Mutating a helical minibinder against a glutaredoxin family protein

Our target was a glutaredoxin family protein from Acidobacteriota, possibly a single domain of a longer chain. The site was a patch of loops and neighboring helix, where a few hydrophobic side chains and an exposed tyrosine lay among charged residues. Every structure and every change in binding that follows came from a computational model, and none was measured.

The target sequence: MLHLTLYSRPGCHLCDDMKAAVTEVAETVPLQVQEIDISTDADLERRYGLEIPVLLVEGKKAAKYRVSVEDLRRILIGRT

The starting binder, 83 residues long: GDVIEELERMIQRLKIAVRELARRNPNRRELVDRLRDVLDDADQKVRRAKRMKSSGGSGRAFREKVEIVLYIIENVMRRLRRQ

A model of the two together, with the target as the first chain:
């Protein structure tokens, strides 16, 4: 089971799109997703706020801004 | 107007704003370096979008690239407003 973290901000359309891609891949790949709103954490805003949405896979940055379902599957297969 | 030209102008204006931030805040080099890196990334993405347009690229792929650049611009503007 893979652990994903999605750093996002309220009102972020690209964040919604990335969550949708993750949700679609989850239908066929065992994974857990934690979505974290960085707007409530000054350190996360400093570290990730210029690049949101940011997707981590097992704690490592795997994508930012946008990822296709196809690319996400490829990324996750490389870690299974 | 041409959306690519608009994005190029917006990025250039932000680069000027970052240069002024750097001049007025010499002790904030880490922030300035991150802003420059992000704007360089936006420049690269605009160049890719321009190539897609030149080769007759479809509306969806082109629009997605433009949308990412707009998001980068918005993220930079948000950070600059907090300064």
């Amino acid at each position: 089971m893979l652990h994903l973290t999605l750093y996002s901000r309220p009102g972020c359309h690209l964040c919604d799109d990335m969550k949708a891609a993750v949700t679609e891949v989850a239908e066929t790949v065992p994974l857990q997703v934690q979505e974290i709103d960085i707007s409530t954490d000054a350190d996360l805003e400093r570290r990730y706020g210029l690049e949101i949405p940011v997707l981590l896979v097992e704690g490592k940055k795997a994508a930012k801004y946008r990822v296709s379902v196809e690319d996400l599957r490829r990324i996750l297969i490389g870690r299974t | 107007g041409d959306v690519i030209e608009e994005l190029e102008r917006m990025i250039q204006r932000l680069k000027i704003a970052v240069r002024e931030l750097a001049r007025r805040n010499p002790n904030r080099r880490e922030l300035v370096d991150r802003l420059r890196d992000v704007l360089d990334d936006a420049d690269q993405k605009v160049r890719r979008a321009k190539r897609m347009k030149s080769s007759g690229g479809s509306g969806r792929a082109f629009r997605e690239k433009v949308e990412i650049v707009l998001y980068i611009i918005e993220n930079v503007m948000r950070r600059l407003r907090r300064q």

At the outset, the binder's third helix made most of the contacts. Its E64 and E67 met target R66, I68 and I72 lay against target Y65, and Y71 reached target C12, H13 and L14. Farther along, N75, R78 and R79 faced the region around target R9 and L50, and R82 paired with target E45. From the second helix, L35 and V38 also leaned on L50. Each step mutated the binder, starting from the best design so far.

Step 1. I68R rendered the binder far less potent in the prediction. The isoleucine had rested against target Y65 and R66, and with arginine there the model could not place the binder reliably. A long, positive side chain probably fitted poorly beside the target's own arginine. We kept the starting design.

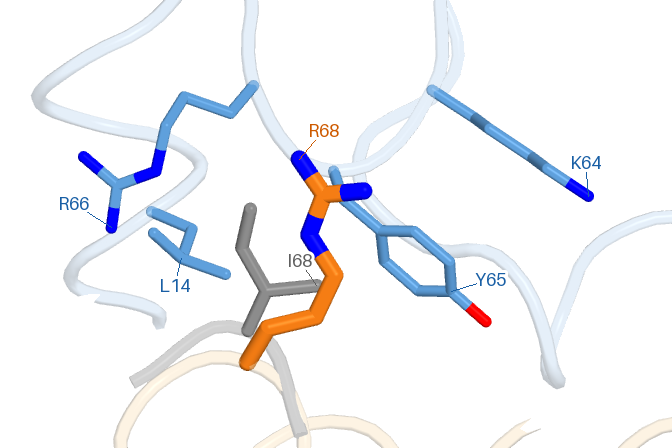
I68R near target L14, K64, Y65 and R66, with the old side chain in gray, the new one in orange and target residues in blue. Here and below, any dashes link polar atoms that lie close in one sampled model; the text follows the consensus of the predictions, so the two can differ.

Step 2. It seemed from the modelling that the I72H variant bound much more weakly than the starting design, and it was dropped. I72 had offered a hydrophobic surface to the ring of target Y65, while the histidine variant had no dependable binding position. A flat, polar ring was presumably a poor substitute for a branched aliphatic group.

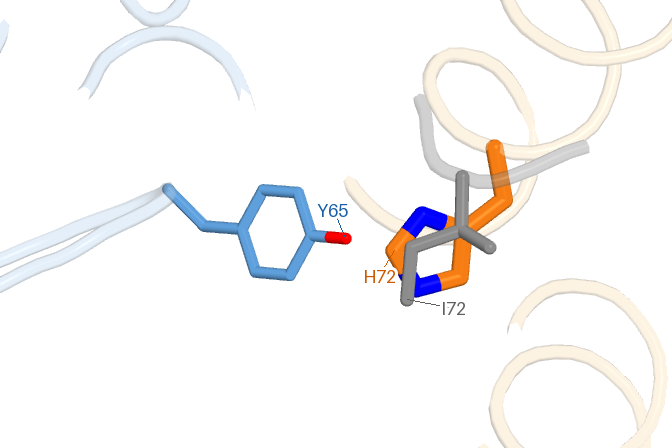
I72H beside target Y65.

Step 3. The predicted effect of I72W+N75L was strongly unfavorable. Binder N75 had touched target L50 and hydrogen-bonded to its backbone and to target R9. Leucine could not make those bonds, and tryptophan put a much larger group next to target Y65. No trustworthy complex emerged, and either mutation could have been responsible. Neither was kept.

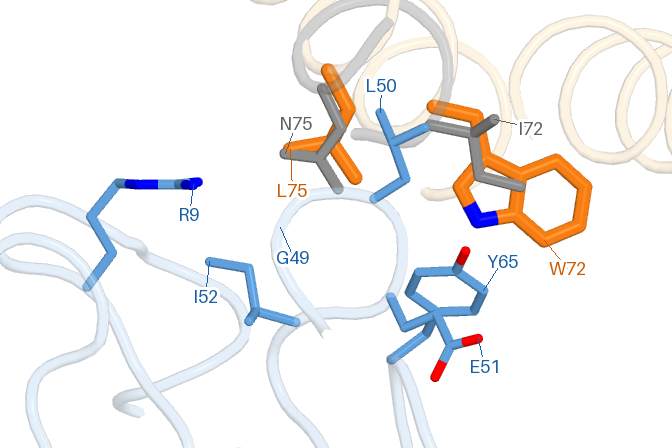
I72W+N75L with target R9, L50, I52 and Y65.

Step 4. For N75H+V76W, the computed verdict was a large setback. Binder V76 had only grazed target L50, so this pair placed two rings beside a leucine that N75 already contacted. The binder's position again became uncertain. Crowding was a plausible cause, though we could not assign it to one mutation, and the starting design stayed.

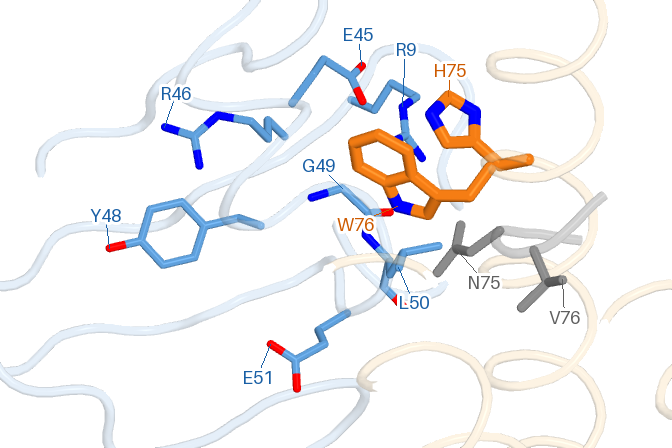
N75H+V76W, laid onto the earlier design's pose, near target R9, E45 and L50.

Step 5. N75T made the binder far more potent, according to the model. Threonine kept the contact with target L50 but gave up the asparagine's hydrogen bonds. Meanwhile, binder Y71 gained a hydrogen bond to the backbone of target I52 and a contact with Y65. Binder E64 came away from target R66, and E67 left both target L14 and the like-charged D17. The compact threonine may have let the helix settle more comfortably, which would have outweighed the lost bonds. This became the best design so far.

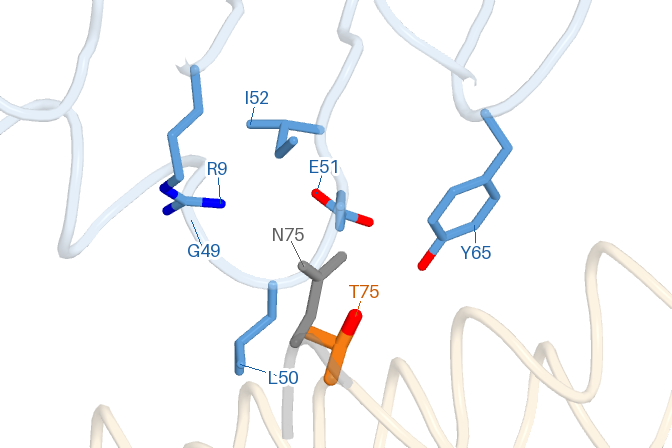
N75T among target R9, L50, I52 and Y65.

Step 6. The Q44G+Y71H variant was predicted to bind more strongly than the best design so far. Histidine preserved the tyrosine's contacts with target L14 and Y65 and its hydrogen bond to the I52 backbone, though it no longer nestled against I52. Elsewhere, binder E64 returned to target R66 as I68 left it, R79 bonded to the backbone of target E45, and R78 came near the like-charged target R9. Position 44 had no lasting target contact before or after. The smaller ring offered a tempting explanation, but it was never tested alone. Both mutations were carried forward.

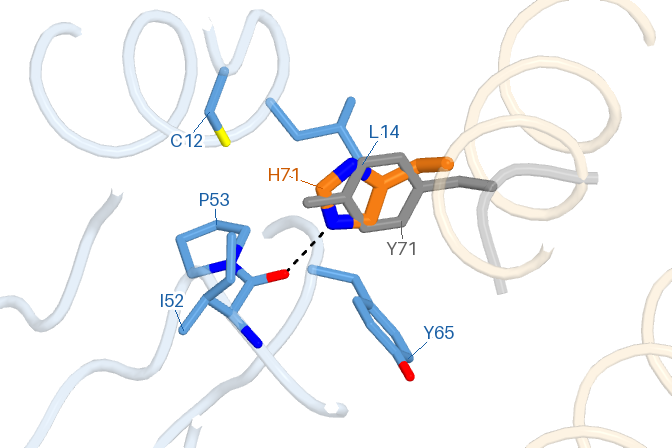
Y71H surrounded by target C12, L14, I52, P53 and Y65.

Step 7. The modelled effect of R34D+T75Y was very unfavorable, and the pair was discarded. Binder R34 had donated a hydrogen bond to the backbone of target R46, which aspartate could not do, and tyrosine added considerable bulk where T75 had met target L50. The model found no convincing arrangement. This fitted the idea of limited room at position 75, but the charge reversal might also have been to blame.

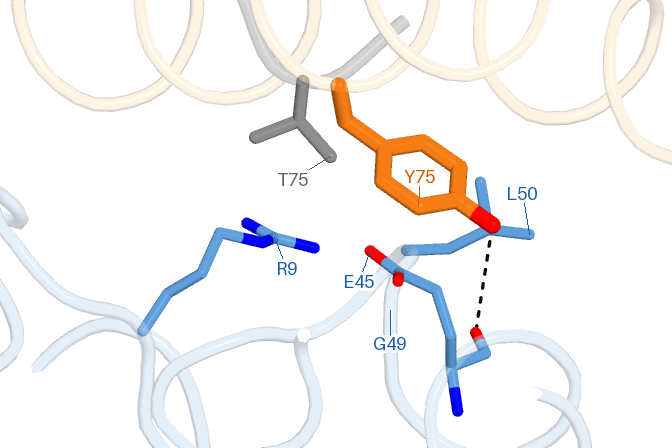
T75Y near target R9, E45, G49 and L50.

Step 8. In sum, E64A+R78Q was a neutral change in predicted binding. Alanine hardly reached target R66, where the glutamate had rested. Glutamine removed a positive charge from beside target R9, but also lost the contact with it. Either both positions mattered little or their effects cancelled, and we did not keep the pair.

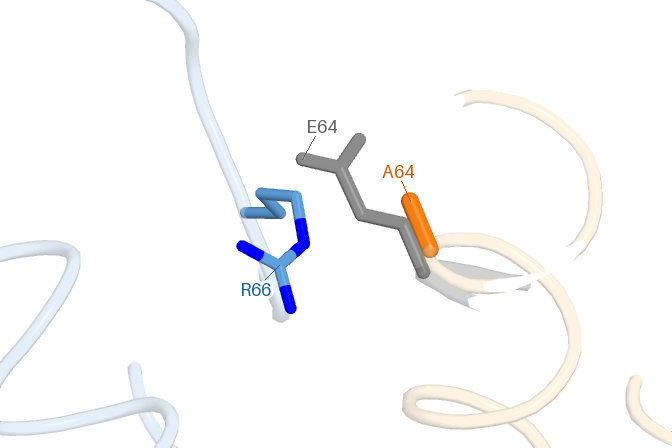
E64A beside target R66.

Step 9. E64M+I68V left the binder's predicted potency about where it was, and was not adopted. Methionine lay along target R66 as glutamate had, and valine maintained the isoleucine's contact with target Y65. Position 68 apparently tolerated a smaller branched residue, and position 64 did not seem to need its charge in this design.

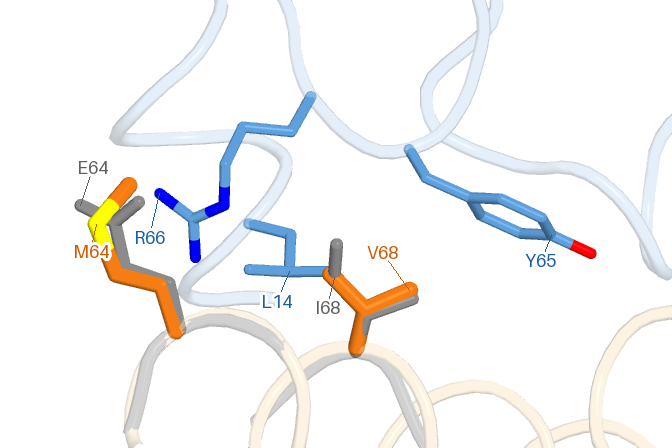
E64M+I68V with target L14, Y65 and R66.

Step 10. The E64N+R78D variant appeared, in the model, to bind about as strongly as the best design so far. Asparagine still touched target R66, and binder I68 regained contact with it, while binder R79 lost its bond to the backbone of target E45. Aspartate at 78 might have attracted target R9, but it formed no steady interaction, perhaps because it was too short. We moved on without these mutations.

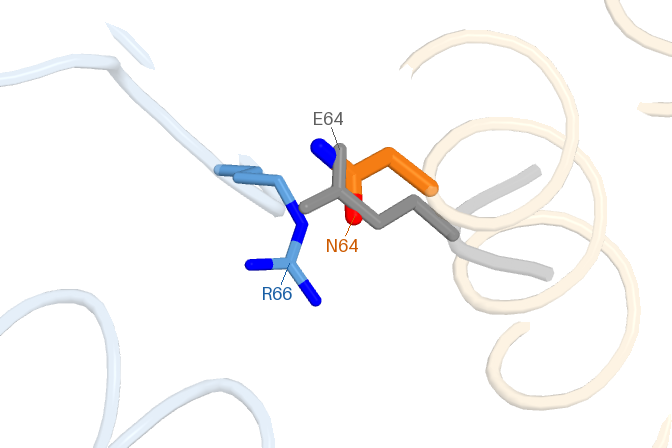
E64N next to target R66.

Step 11. M10R had essentially no computed effect on binding and was set aside. This position lay on the binder's first helix, and neither methionine nor arginine engaged the target.

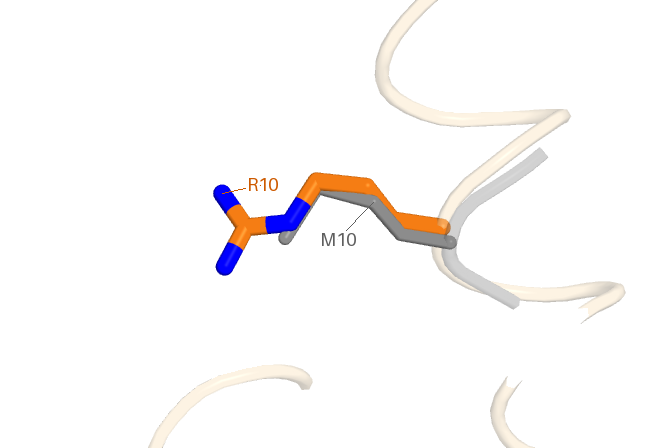
M10R, with no target residue close enough to draw.

Step 12. The prediction for D43A was neutral. Removing this second-helix charge neither made nor broke a target contact at that position, and we retained the aspartate.

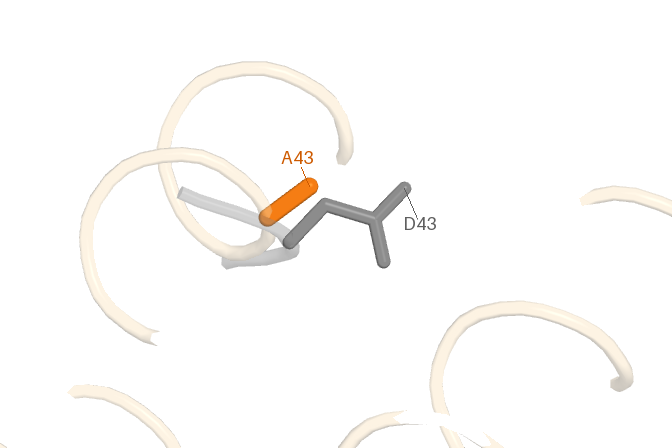
D43A, with no target residue near enough to show.

Step 13. K45L+I68T rendered the binder more potent in the prediction. Threonine at 68 kept the contact with target Y65, added one with L14 and hydrogen-bonded to R66. Binder K45 had lain against Y65, but the leucine did not, and binder H71 also left that ring. Instead, binder D41 now touched Y65 and hydrogen-bonded to it, while binder E64 formed a salt bridge with target R66. A small, hydroxyl-bearing residue plausibly suited this partly polar spot, although the gain belonged to the pair. This became the best design so far.

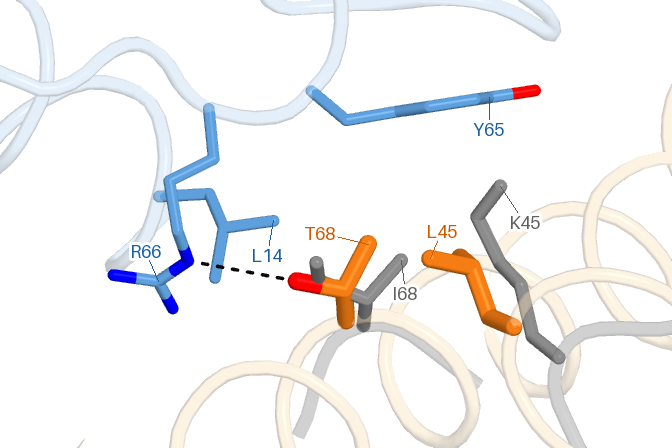
K45L+I68T with target L14, Y65 and R66.

Step 14. It seemed that the V3P+K65I variant was expected to bind about as well as the best design so far, and it was not kept. Neither binder position engaged the target before or after. Proline can disrupt a helix, but it probably disturbed little so close to the start of the chain.

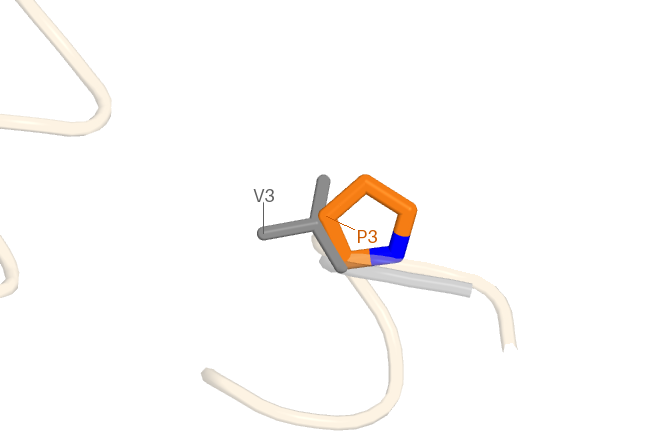
V3P, with no target residue in drawing range.

Step 15. The computed effect of R34E+I72Y was strongly unfavorable. Binder R34 had rested against target R47 and hydrogen-bonded to its backbone, despite lying near the positive R46. Glutamate offered a complementary charge but could not donate that bond, and tyrosine put another ring in place of I72 beside target Y65. The model could not settle on a complex. Either change might have explained this, and both were dropped.

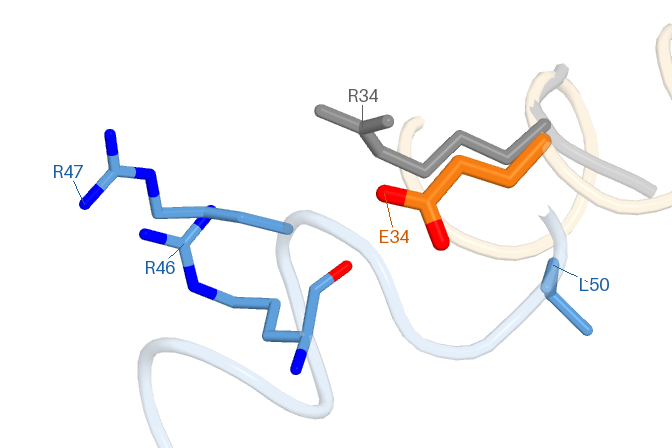
R34E, laid onto the earlier design's pose, near target R46, R47 and L50.

Step 16. M10R, now tried on the design carrying K45L+I68T, was a large predicted setback. Position 10 still made no regular contact with the target, yet the binder shifted. Its T68 lost the hydrogen bond to target R66, H71 lost the contact it had made with target I52 in this design, and E67 moved away from target D17. The contacts did not reveal why a mutation that was neutral in step 11 caused this shift. We kept the methionine.

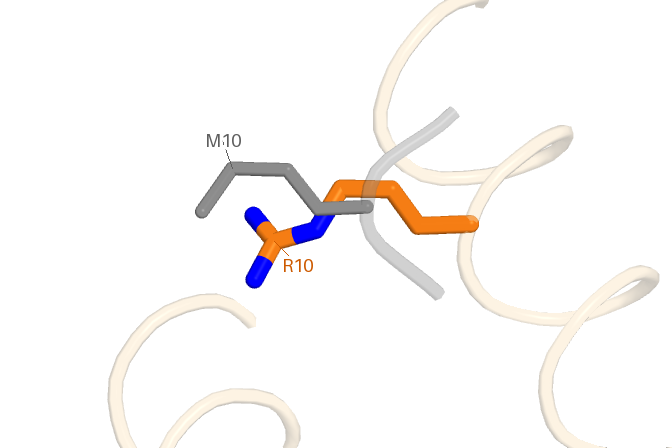
M10R, with no target residue close enough to draw.

Step 17. R60K made the binder neither more nor less potent in the model. It exchanged one positive side chain for another at a third-helix position that did not engage the target, and it was not retained.

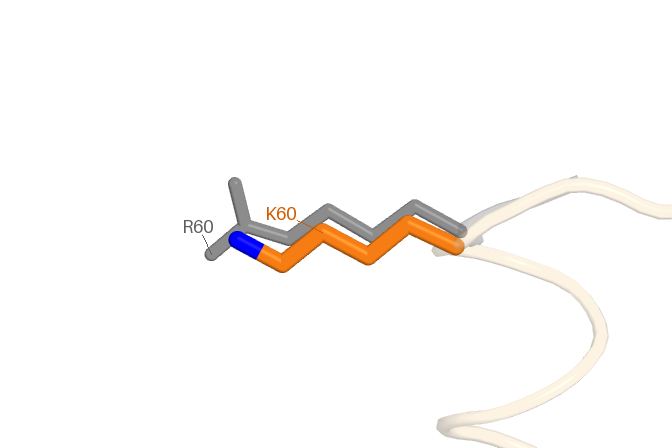
R60K, with no target residue near enough to show.

Step 18. The E20R+R79A variant was predicted to bind about as strongly as the best design so far. Binder position 20 stayed clear of the interface, while alanine at 79 only brushed target L50, where the arginine had made fuller contact. Binder L35, V38 and T75 may have covered that leucine well enough. The pair was not adopted.

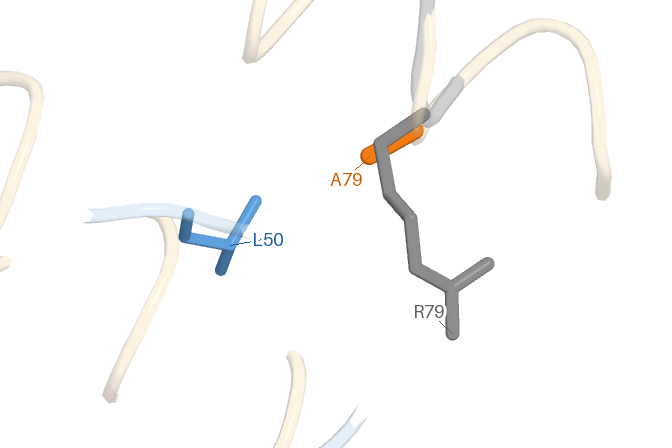
R79A beside target L50.

Step 19. The modelled effect of I16R was negligible. Neither side chain at this first-helix position had a lasting contact with the target, and the isoleucine stayed.

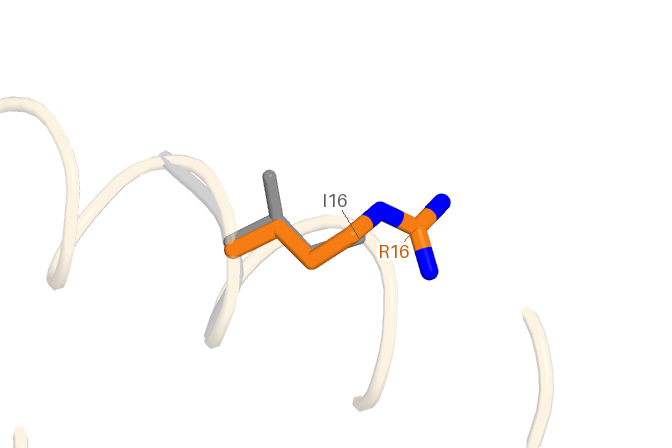
I16R, with no target residue in drawing range.

The best design overall was the one from step 13, carrying Q44G+K45L+I68T+Y71H+N75T. It was predicted to bind far better than the starting design, and the model was confident in its interface.

The final sequence: GDVIEELERMIQRLKIAVRELARRNPNRRELVDRLRDVLDDADGLVRRAKRMKSSGGSGRAFREKVETVLHIIETVMRRLRRQ

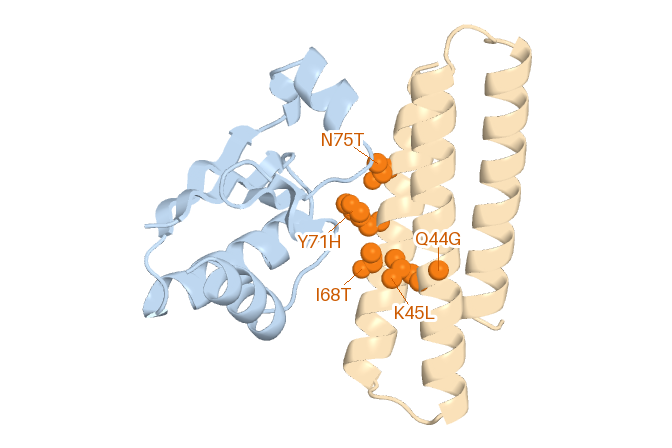
The whole final complex, with the target in pale blue, the binder in pale orange and the side chains that differ from the start as orange spheres.

So what did this target want? The predictions favored compact side chains along the binder's third helix. The clearest case was threonine at 75, which met target L50 alongside binder L35 and V38. Isoleucine at 72 supplied a hydrophobic surface for target Y65. Histidine at 71 touched target L14 and I52 and bonded to the I52 backbone, and threonine at 68 joined contacts with L14 and Y65 to a hydrogen bond with R66. Those last two mutations each arrived with a partner, so their individual value remained an inference.

Around this core, the favored design set acidic residues against the target's basic ones: binder E30 with R46, D41 with K64, and E64 and E67 with R66. Binder R34 bonded to the backbone of target R47. Positions 64, 78 and 79 tolerated substitution in the pairs tried, although 64 was varied only before its salt bridge formed.

The predictions argued most directly against arginine at 68 and histidine at 72. Larger rings at 72, leucine or rings at 75, tryptophan at 76 and acids at 34 also fared badly, though only in pairs. Mutations away from the interface were mostly neutral, but arginine at 10 was disfavored in the final design. Above all, the model favored small, close-fitting side chains facing target L14, L50 and Y65, with polar groups where the target offered a partner.